# Substitutions in a nanobody against a Megasphaera excisionase

The target is an excisionase from Megasphaera, or possibly one domain of it.

Target sequence: MANIPDIKVKIVYDSMPELITVPELAKKLKTSQGFVHKLIQLKMLPAINFGRYPRVSKFKLNEFLEYYEGKDLVALVKAAERNTDNENKD

Starting nanobody: EVQLVESGGGVVQPGRSLRLSCAASGFEIGLFIMHWVRQAPGKGLEWIGNISPMPTTDYNPSLKSLVTISRDDSTNTLYLQMNSLRAEDTAIYYCARPRQGGDELKYWGKGTLVTVSS

Computed backbone of the complex, before any changes:
Amino acid sequence: MANIPDIKVKIVYDSMPELITVPELAKKLKTSQGFVHKLIQLKMLPAINFGRYPRVSKFKLNEFLEYYEGKDLVALVKAAERNTDNENKD
Amino acid sequence: EVQLVESGGGVVQPGRSLRLSCAASGFEIGLFIMHWVRQAPGKGLEWIGNISPMPTTDYNPSLKSLVTISRDDSTNTLYLQMNSLRAEDTAIYYCARPRQGGDELKYWGKGTLVTVSS
């Protein structure tokens, strides 16, 4: 029976941008929301801001995972934070 | 200490290309957004573009077809490639870095002079 338009509907939805919230990112990355906020603040994970609520597109998340594959992300964040602490020191 | 040193400037003829370098020390260049900015004689600062840690570049729309920003993390060096140089590209070229997590450019090099003259 050729009346299964779900394929067309699913294709349309699959092609639309998906925006991911910080709680969803934390769950997907198996880390804390605080760490996700650090990634966004440090510009390591590009985000779109909706007021105080950042969103990350699925496309940018995939680029992030690809670029940082094989790298120690926690160590990189700590290195960036050490520089920030020095810059804010009186 | 954060330091930025630009080099590669000089006198070039119109239509030629030039690559500027920015040697960074005191921080890992790949962990920060890095910018290029220029100042023509008697004029204000003009933003050229930047490169993010996940190296995404962004350019001044009026310049994007003429410039390319890149970086080499292994030598801790930022680059600006300029093509089809014109007399109006005569300027002092600066590399700059914001505070981490901020947009305000805090650290600047002393600049390198590019003079485009026939």

The site is mostly helical. It takes in the target's Q41 and L42, the loop residues K43, M44 and P46, a helical stretch from K60 to Y68, and another from L76 to N88, with D90 just beyond. Numbering runs sequentially along each chain and follows no antibody scheme.

All structures and binding effects here come from computation, not measurement. Each step modifies the reference, meaning the best design so far, and is compared with it.

## Step 1: P55G and Q100P

A proline leaves the binder's CDR2 and another enters CDR3. The starting design cannot be placed reliably on the target, so neither P55 nor Q100 has known contacts. Predicted affinity after the pair is reduced, and the start remains the reference. The variant is just as hard to place, leaving no contacts to explain the result.

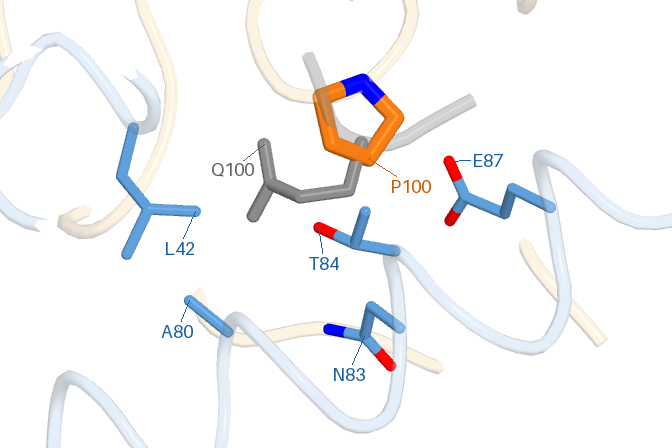
Q100P near target L42, A80, N83 and E87, with the old side chain gray, the new one orange and target residues blue. In every panel, a dashed line is a polar contact in that particular model; only those that persist from model to model count as bonds in the text.

## Step 2: P53A and P55L

Both CDR2 prolines, whose partners are unknown, are replaced. The substitutions are predicted to boost affinity, and the variant becomes the reference. A defined pose emerges, with the A53 backbone hydrogen-bonded to target Y67 and L55 resting against that same tyrosine. Losing the prolines may let the loop adapt to Y67, though neither change can be credited alone.

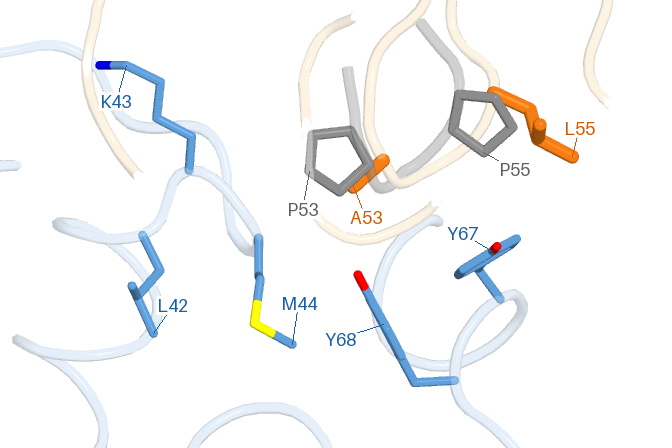
P53A and P55L with target L42, K43, M44, Y67 and Y68.

## Step 3: I33Y and K106V

I33 in CDR1 lies against target K43, while K106 in CDR3 has no lasting contact. If the binder takes on both substitutions, its engagement is expected to be enhanced, and both are carried forward. Y33 still meets K43, and V106 finds no steady partner. An aromatic ring may cover the lysine's aliphatic stem better, but the contacts do not show which change matters.

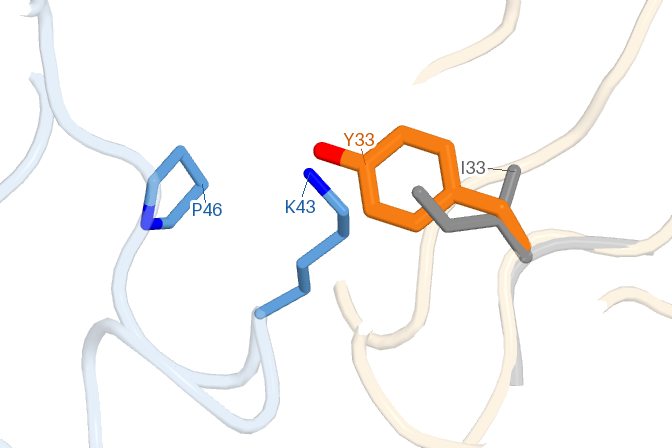
I33Y beside target K43 and P46.

## Step 4: M54P and L55Y

In CDR2, M54 nestles among target P46, F64, Y67 and Y68, and L55 leans on Y67. Computed affinity after these substitutions is reduced, so the reference stands.

Both new residues reach only Y67. The binder's A53 loses its backbone hydrogen bond and Q100 its packing against target N83, although L31 gains contact with target M44 and T56 a hydrogen bond to target E63. Those gains apparently cannot make up for the losses.

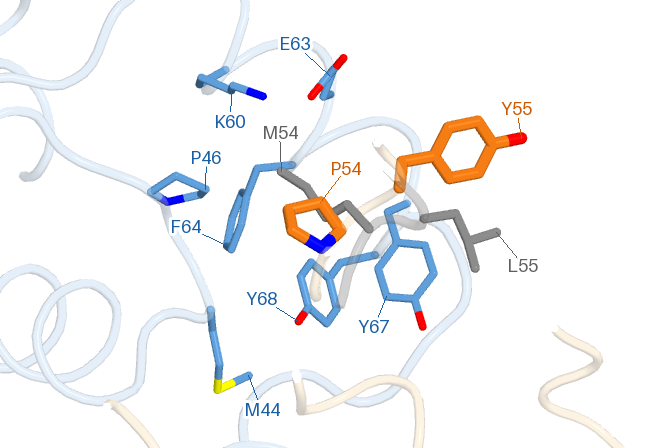
M54P and L55Y facing target P46, E63, F64, Y67 and Y68.

## Step 5: R99E

R99 in CDR3 runs alongside target E87. The R99E substitution severely compromises predicted affinity and is dropped. No dependable pose remains. Reversing the charge would put two carboxylates side by side, so repulsion is a likely cause.

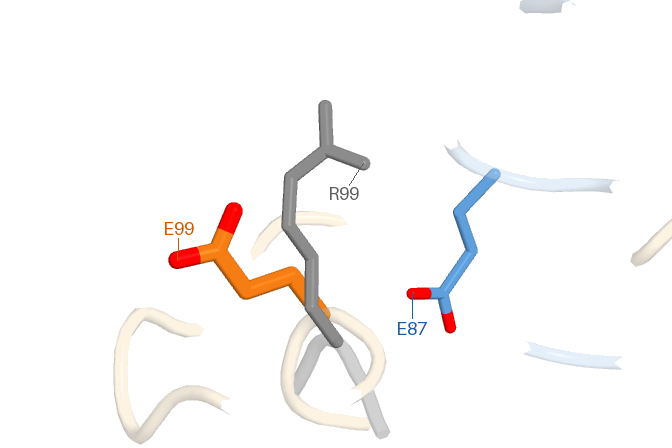
R99E overlaid on the reference pose, next to target E87.

## Step 6: Y33G and Q100L

The binder's Y33 covers target K43. Its Q100 fits against target L42, A80 and N83, hydrogen-bonds to N83 and the L42 backbone, and uses its own backbone to bond with E87. With both replaced, modelled engagement is badly impaired, and the reference is kept.

The variant has no clear binding mode. It gives up both an aromatic ring and a well-connected amide, and either loss could be responsible.

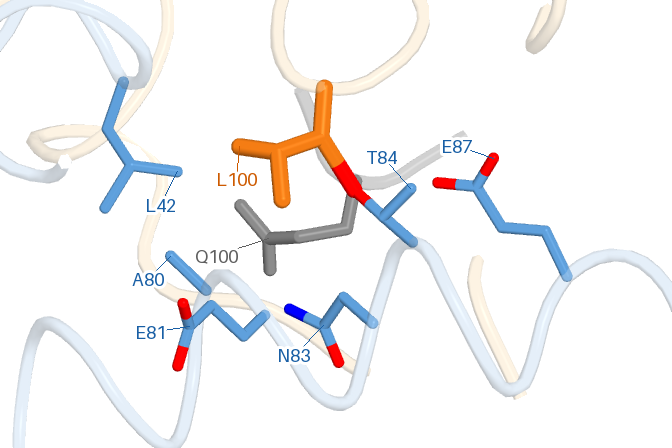
Q100L among target L42, A80, N83, T84 and E87.

## Step 7: R97H

R97 in CDR3 forms a salt bridge with target E87. Predicted affinity after R97H is sharply reduced, so arginine stays. The complex can no longer be modelled with confidence. Histidine is shorter and mostly uncharged at neutral pH, and probably cannot maintain the ion pair.

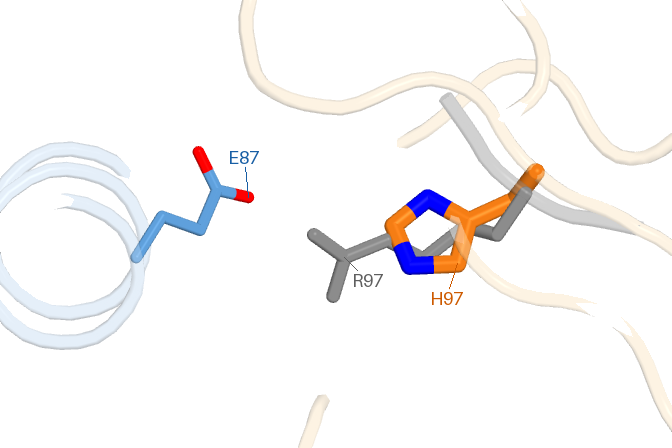
R97H superimposed on the reference pose, with target E87.

## Step 8: M54D and G101D

M54 occupies the patch formed by target P46, F64, Y67 and Y68, while G101 in CDR3 just grazes target Q41, L42 and K43. The two aspartates are computed to compromise affinity heavily and are discarded.

The pose becomes uncertain. Burying a carboxylate among aromatic rings should be costly, and a side chain at 101 may crowd the target, but this step cannot separate the two effects.

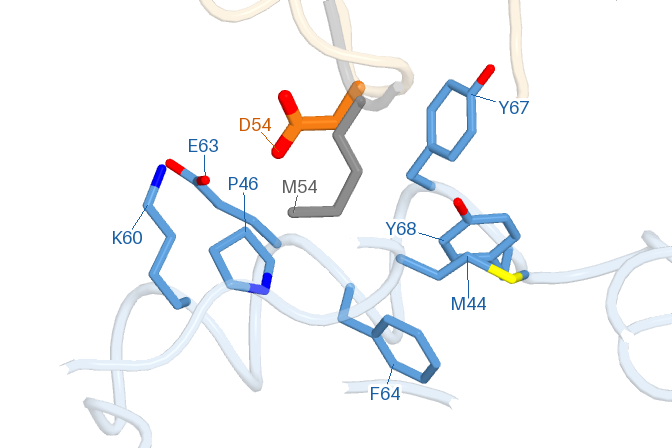
M54D laid onto the reference pose, near target P46, E63, F64, Y67 and Y68.

## Step 9: A53L and M54I

A53 holds target Y67 through a backbone hydrogen bond, and M54 contacts target P46, F64, Y67 and Y68. With these substitutions, engagement is predicted to be enhanced, and this design becomes the reference.

L53 keeps the hydrogen bond and adds packing against target K43 and M44. I54 retains the two tyrosines and meets target E63, but gives up P46 and F64. The leucine's added nonpolar surface is a plausible source of the gain, though this pair alone cannot establish that.

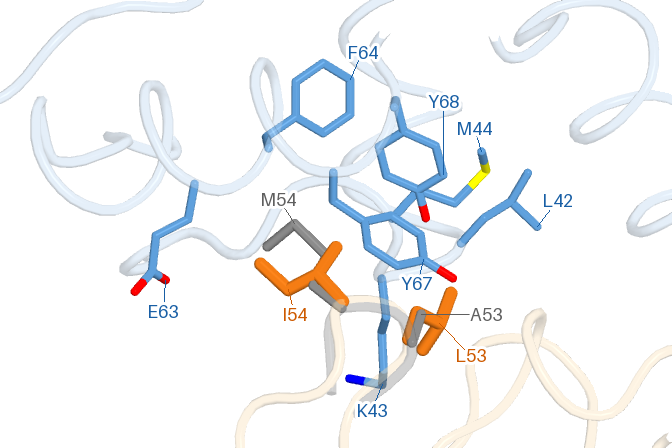
A53L and M54I with target K43, M44, E63, F64, Y67 and Y68.

## Step 10: L31I and G101A

L31 in CDR1 sits on the helical face made by target L76, A79 and A80, and G101 brushes target Q41 to K43. Modelled affinity after the pair is greatly reduced, and neither is retained.

No trustworthy pose is left. Isoleucine branches closer to the backbone and may fit the helix poorly, or even a methyl group may be too much at 101.

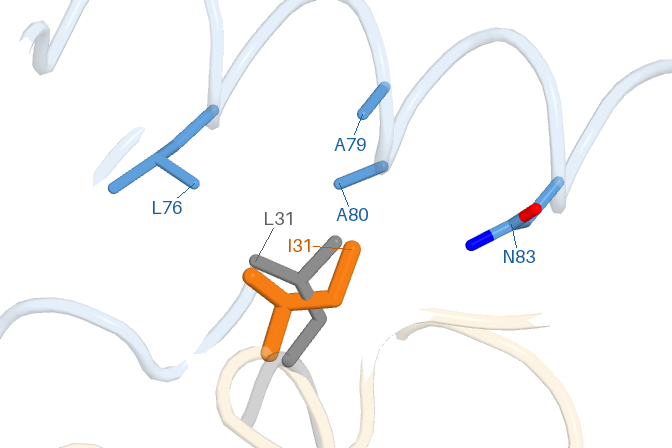
L31I against target L76, A79, A80 and N83.

## Step 11: F27L and F32L

Both CDR1 phenylalanines lie near target N83, F27 only glancingly and F32 in firm contact. The leucines compromise predicted affinity, so the reference is unchanged. L27 keeps its marginal contact, whereas L32 no longer touches the target consistently. That suggests the ring at 32 supplies useful reach, although an effect of F27L on loop shape cannot be excluded.

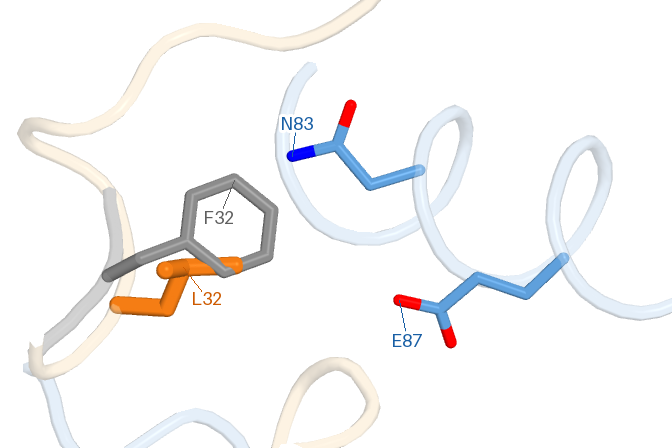
F32L near target N83 and E87.

## Step 12: Y107G

Y107, at the end of CDR3, rests against target E87. If the binder takes on Y107G, its engagement is expected to be strongly impaired, so tyrosine is kept. The variant finds no convincing position on the target. Glycine removes the ring and loosens the backbone, which may unsettle the arrangement of CDR3 around E87.

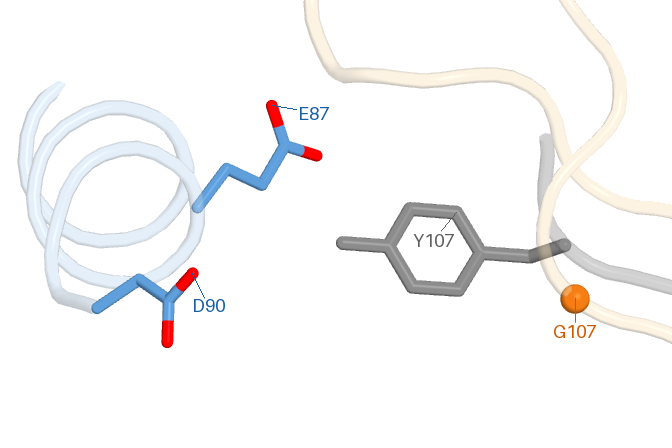
Y107G with target E87 and D90.

## Step 13: G101F

G101, which skims target Q41, L42 and K43, is now changed alone. Computed affinity after G101F is far lower, and glycine stays. The pose is again unresolved. The loop probably passes too close to the target to admit a side chain, or needs a backbone conformation that favors glycine. Either would fit the earlier aspartate and alanine variants.

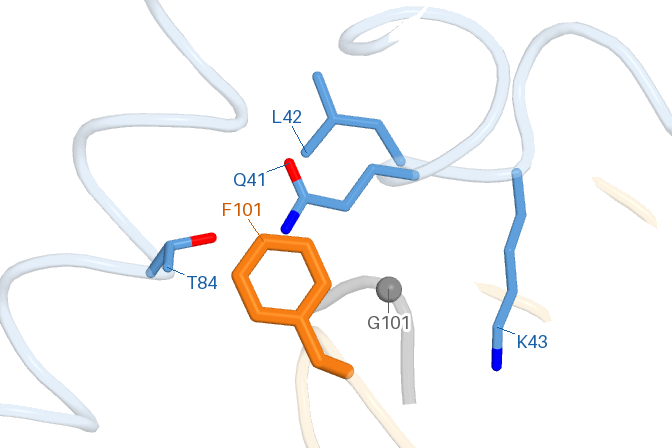
G101F beside target Q41, L42, K43 and T84.

## Step 14: I54M

I54 contacts target E63, Y67 and Y68. The I54M substitution is predicted to boost affinity and enters the reference.

Methionine keeps those partners and regains target P46 and F64, presumably because its long, flexible chain reaches where isoleucine cannot. This design differs from the reference after step 3 only by A53L, so the gain in step 9 can now be assigned to the leucine.

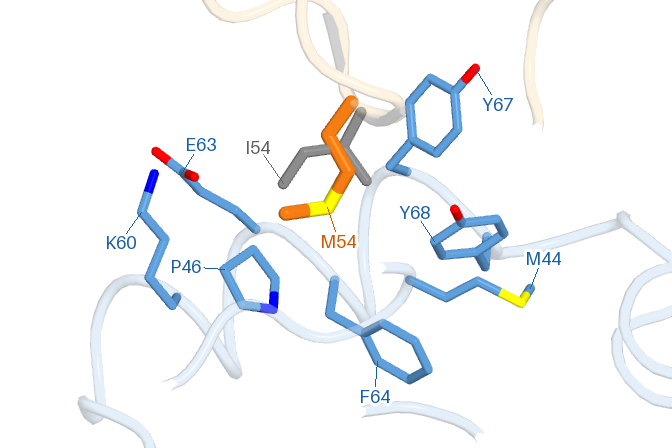
I54M among target P46, E63, F64, Y67 and Y68.

## Step 15: E28D and M54I

E28 in CDR1 makes faint contact with target L76 and A79, and M54 spans target P46, E63, F64, Y67 and Y68. With both substitutions, predicted engagement is impaired, and the reference holds.

D28 has no steady partner, and I54 misses target F64. The binder also loses the L53 backbone bond to target Y67 and the Y107 contact with target E87. This agrees with a preference for methionine at 54, though E28D may contribute.

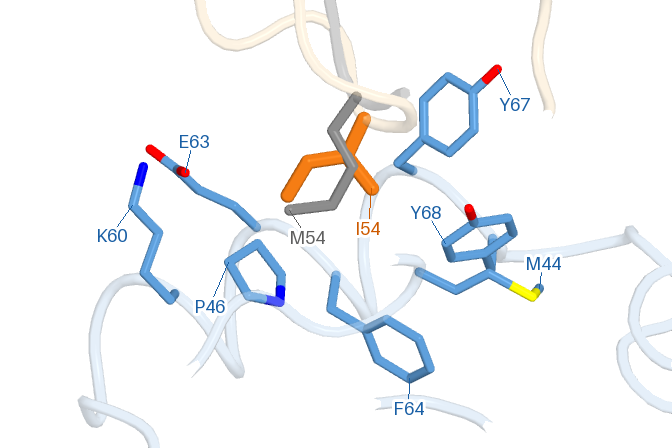
M54I facing target P46, E63, F64, Y67 and Y68.

## Step 16: D103N

D103 in CDR3 makes a salt bridge with target K43. Predicted affinity after D103N is essentially unchanged, and the reference keeps its aspartate. N103 hydrogen-bonds to the same lysine, and the binder's Y107 gains a hydrogen bond to target D90. A neutral polar partner seems adequate for K43, perhaps helped by that extra bond.

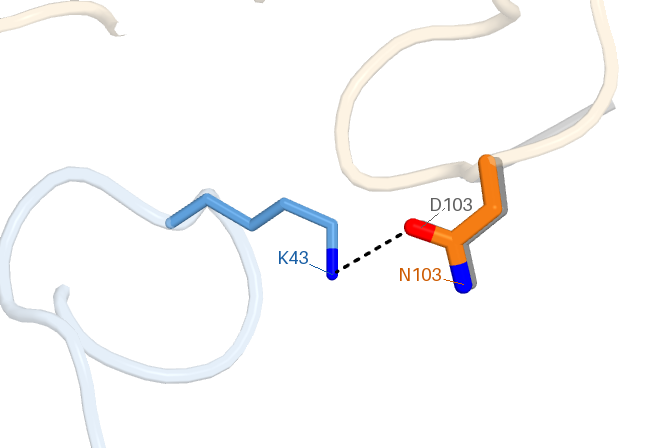
D103N next to target K43.

## Step 17: L31S and G101T

L31 covers target L76, A79 and A80, while G101 lies at the edge of target Q41 to K43. These substitutions severely compromise modelled affinity and are left behind.

No reliable interface can be read. Serine is probably too small and polar for that nonpolar face, and threonine may face the same difficulty as the other replacements of G101. Their shares are unknown.

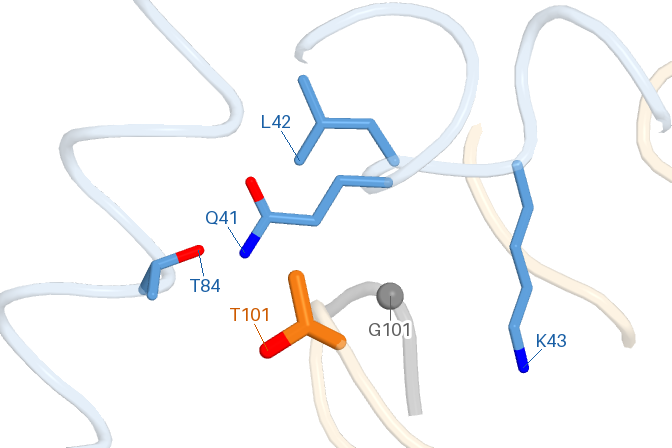
G101T with target Q41, L42, K43 and T84.

## Step 18: Q100I

Q100 lies against target L42, A80 and N83, with a hydrogen bond to N83 and another from its backbone to E87. If the binder takes on Q100I, its engagement is predicted to be greatly impaired, so glutamine remains.

The variant lacks a credible pose. Isoleucine has no amide and is bulky near the backbone. A need for a slender polar side chain would also fit the proline and leucine variants here.

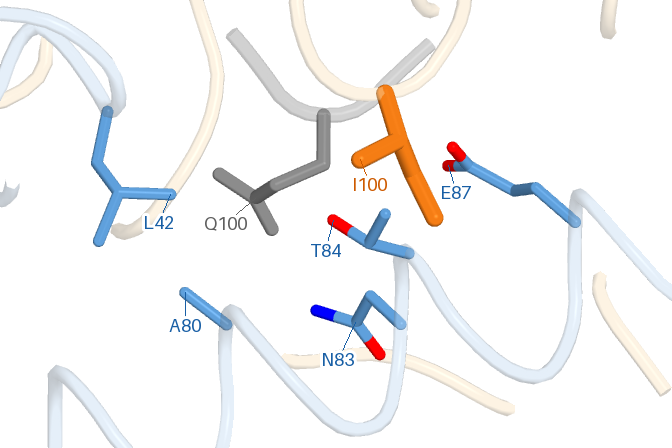
Q100I placed on the reference pose, among target L42, A80, N83, T84 and E87.

## Step 19: G102A and D103G

Both CDR3 residues face target K43, G102 lightly and D103 through its salt bridge. Computed affinity after the pair is sharply reduced, and the reference stands.

The binding mode is undefined. Unlike asparagine, glycine at 103 offers the lysine no side-chain partner, and moving a glycine along the loop may distort the turn. Neither effect is isolated.

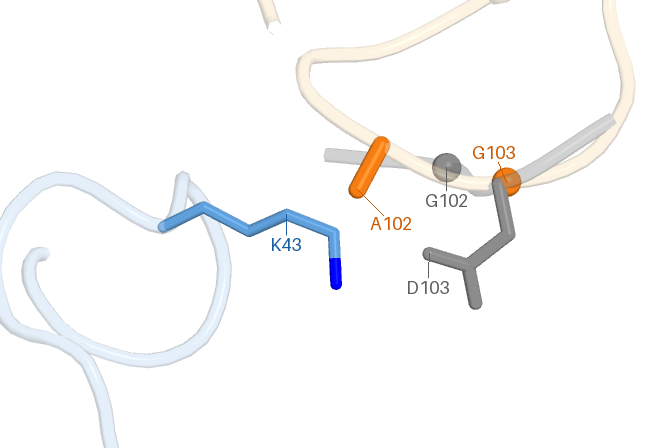
G102A and D103G overlaid on the reference pose, beside target K43.

## The resulting design

The best design overall is the one from step 14, which differs from the start by I33Y, P53L, P55L and K106V. It is predicted to bind far better than the start, and its interface is modelled with confidence.

Final sequence: EVQLVESGGGVVQPGRSLRLSCAASGFEIGLFYMHWVRQAPGKGLEWIGNISLMLTTDYNPSLKSLVTISRDDSTNTLYLQMNSLRAEDTAIYYCARPRQGGDELVYWGKGTLVTVSS

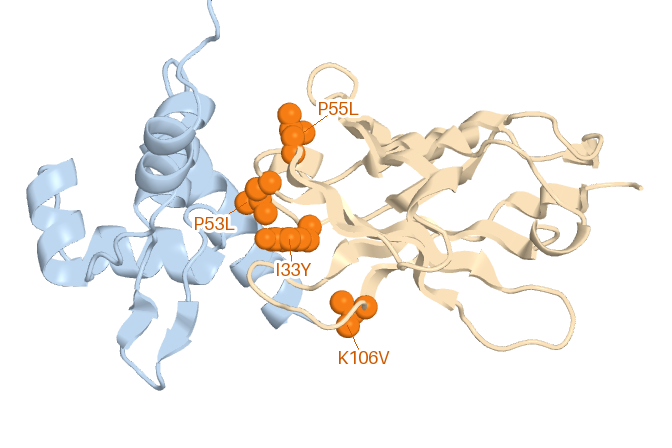
The whole final complex, with the target pale blue, the binder pale orange and side chains that differ from the start as orange spheres.

## What this target wants from a binder

In CDR2, the predictions favor nonpolar side chains: leucine at 53 against target K43 and M44, methionine at 54 reaching across target P46, E63, F64, Y67 and Y68, and leucine at 55 on Y67. That tyrosine also hydrogen-bonds to the binder's L53 backbone and to framework R71 and D73, neither of which is varied.

In CDR3, they favor arginines at 97 and 99 and tyrosine at 107 around target E87, with R99 also bonding to target N88. Glutamine suits 100 and glycine suits 101. At 103, either aspartate or asparagine serves as a partner for target K43.

In CDR1, the favored design has leucine at 31 on target L76, A79 and A80, phenylalanine at 32 on target N83, and tyrosine at 33 on target K43. These preferences rest on paired substitutions and are less certain.

The predictions argue most directly against an acid at 99, histidine at 97, a branched nonpolar residue at 100, bulk at 101 and loss of the ring at 107. Isoleucine at 54 is a poorer choice than methionine. Paired changes also caution against proline in CDR2, aspartate at 54, even small side chains at 101, and leaving target K43 without a polar partner.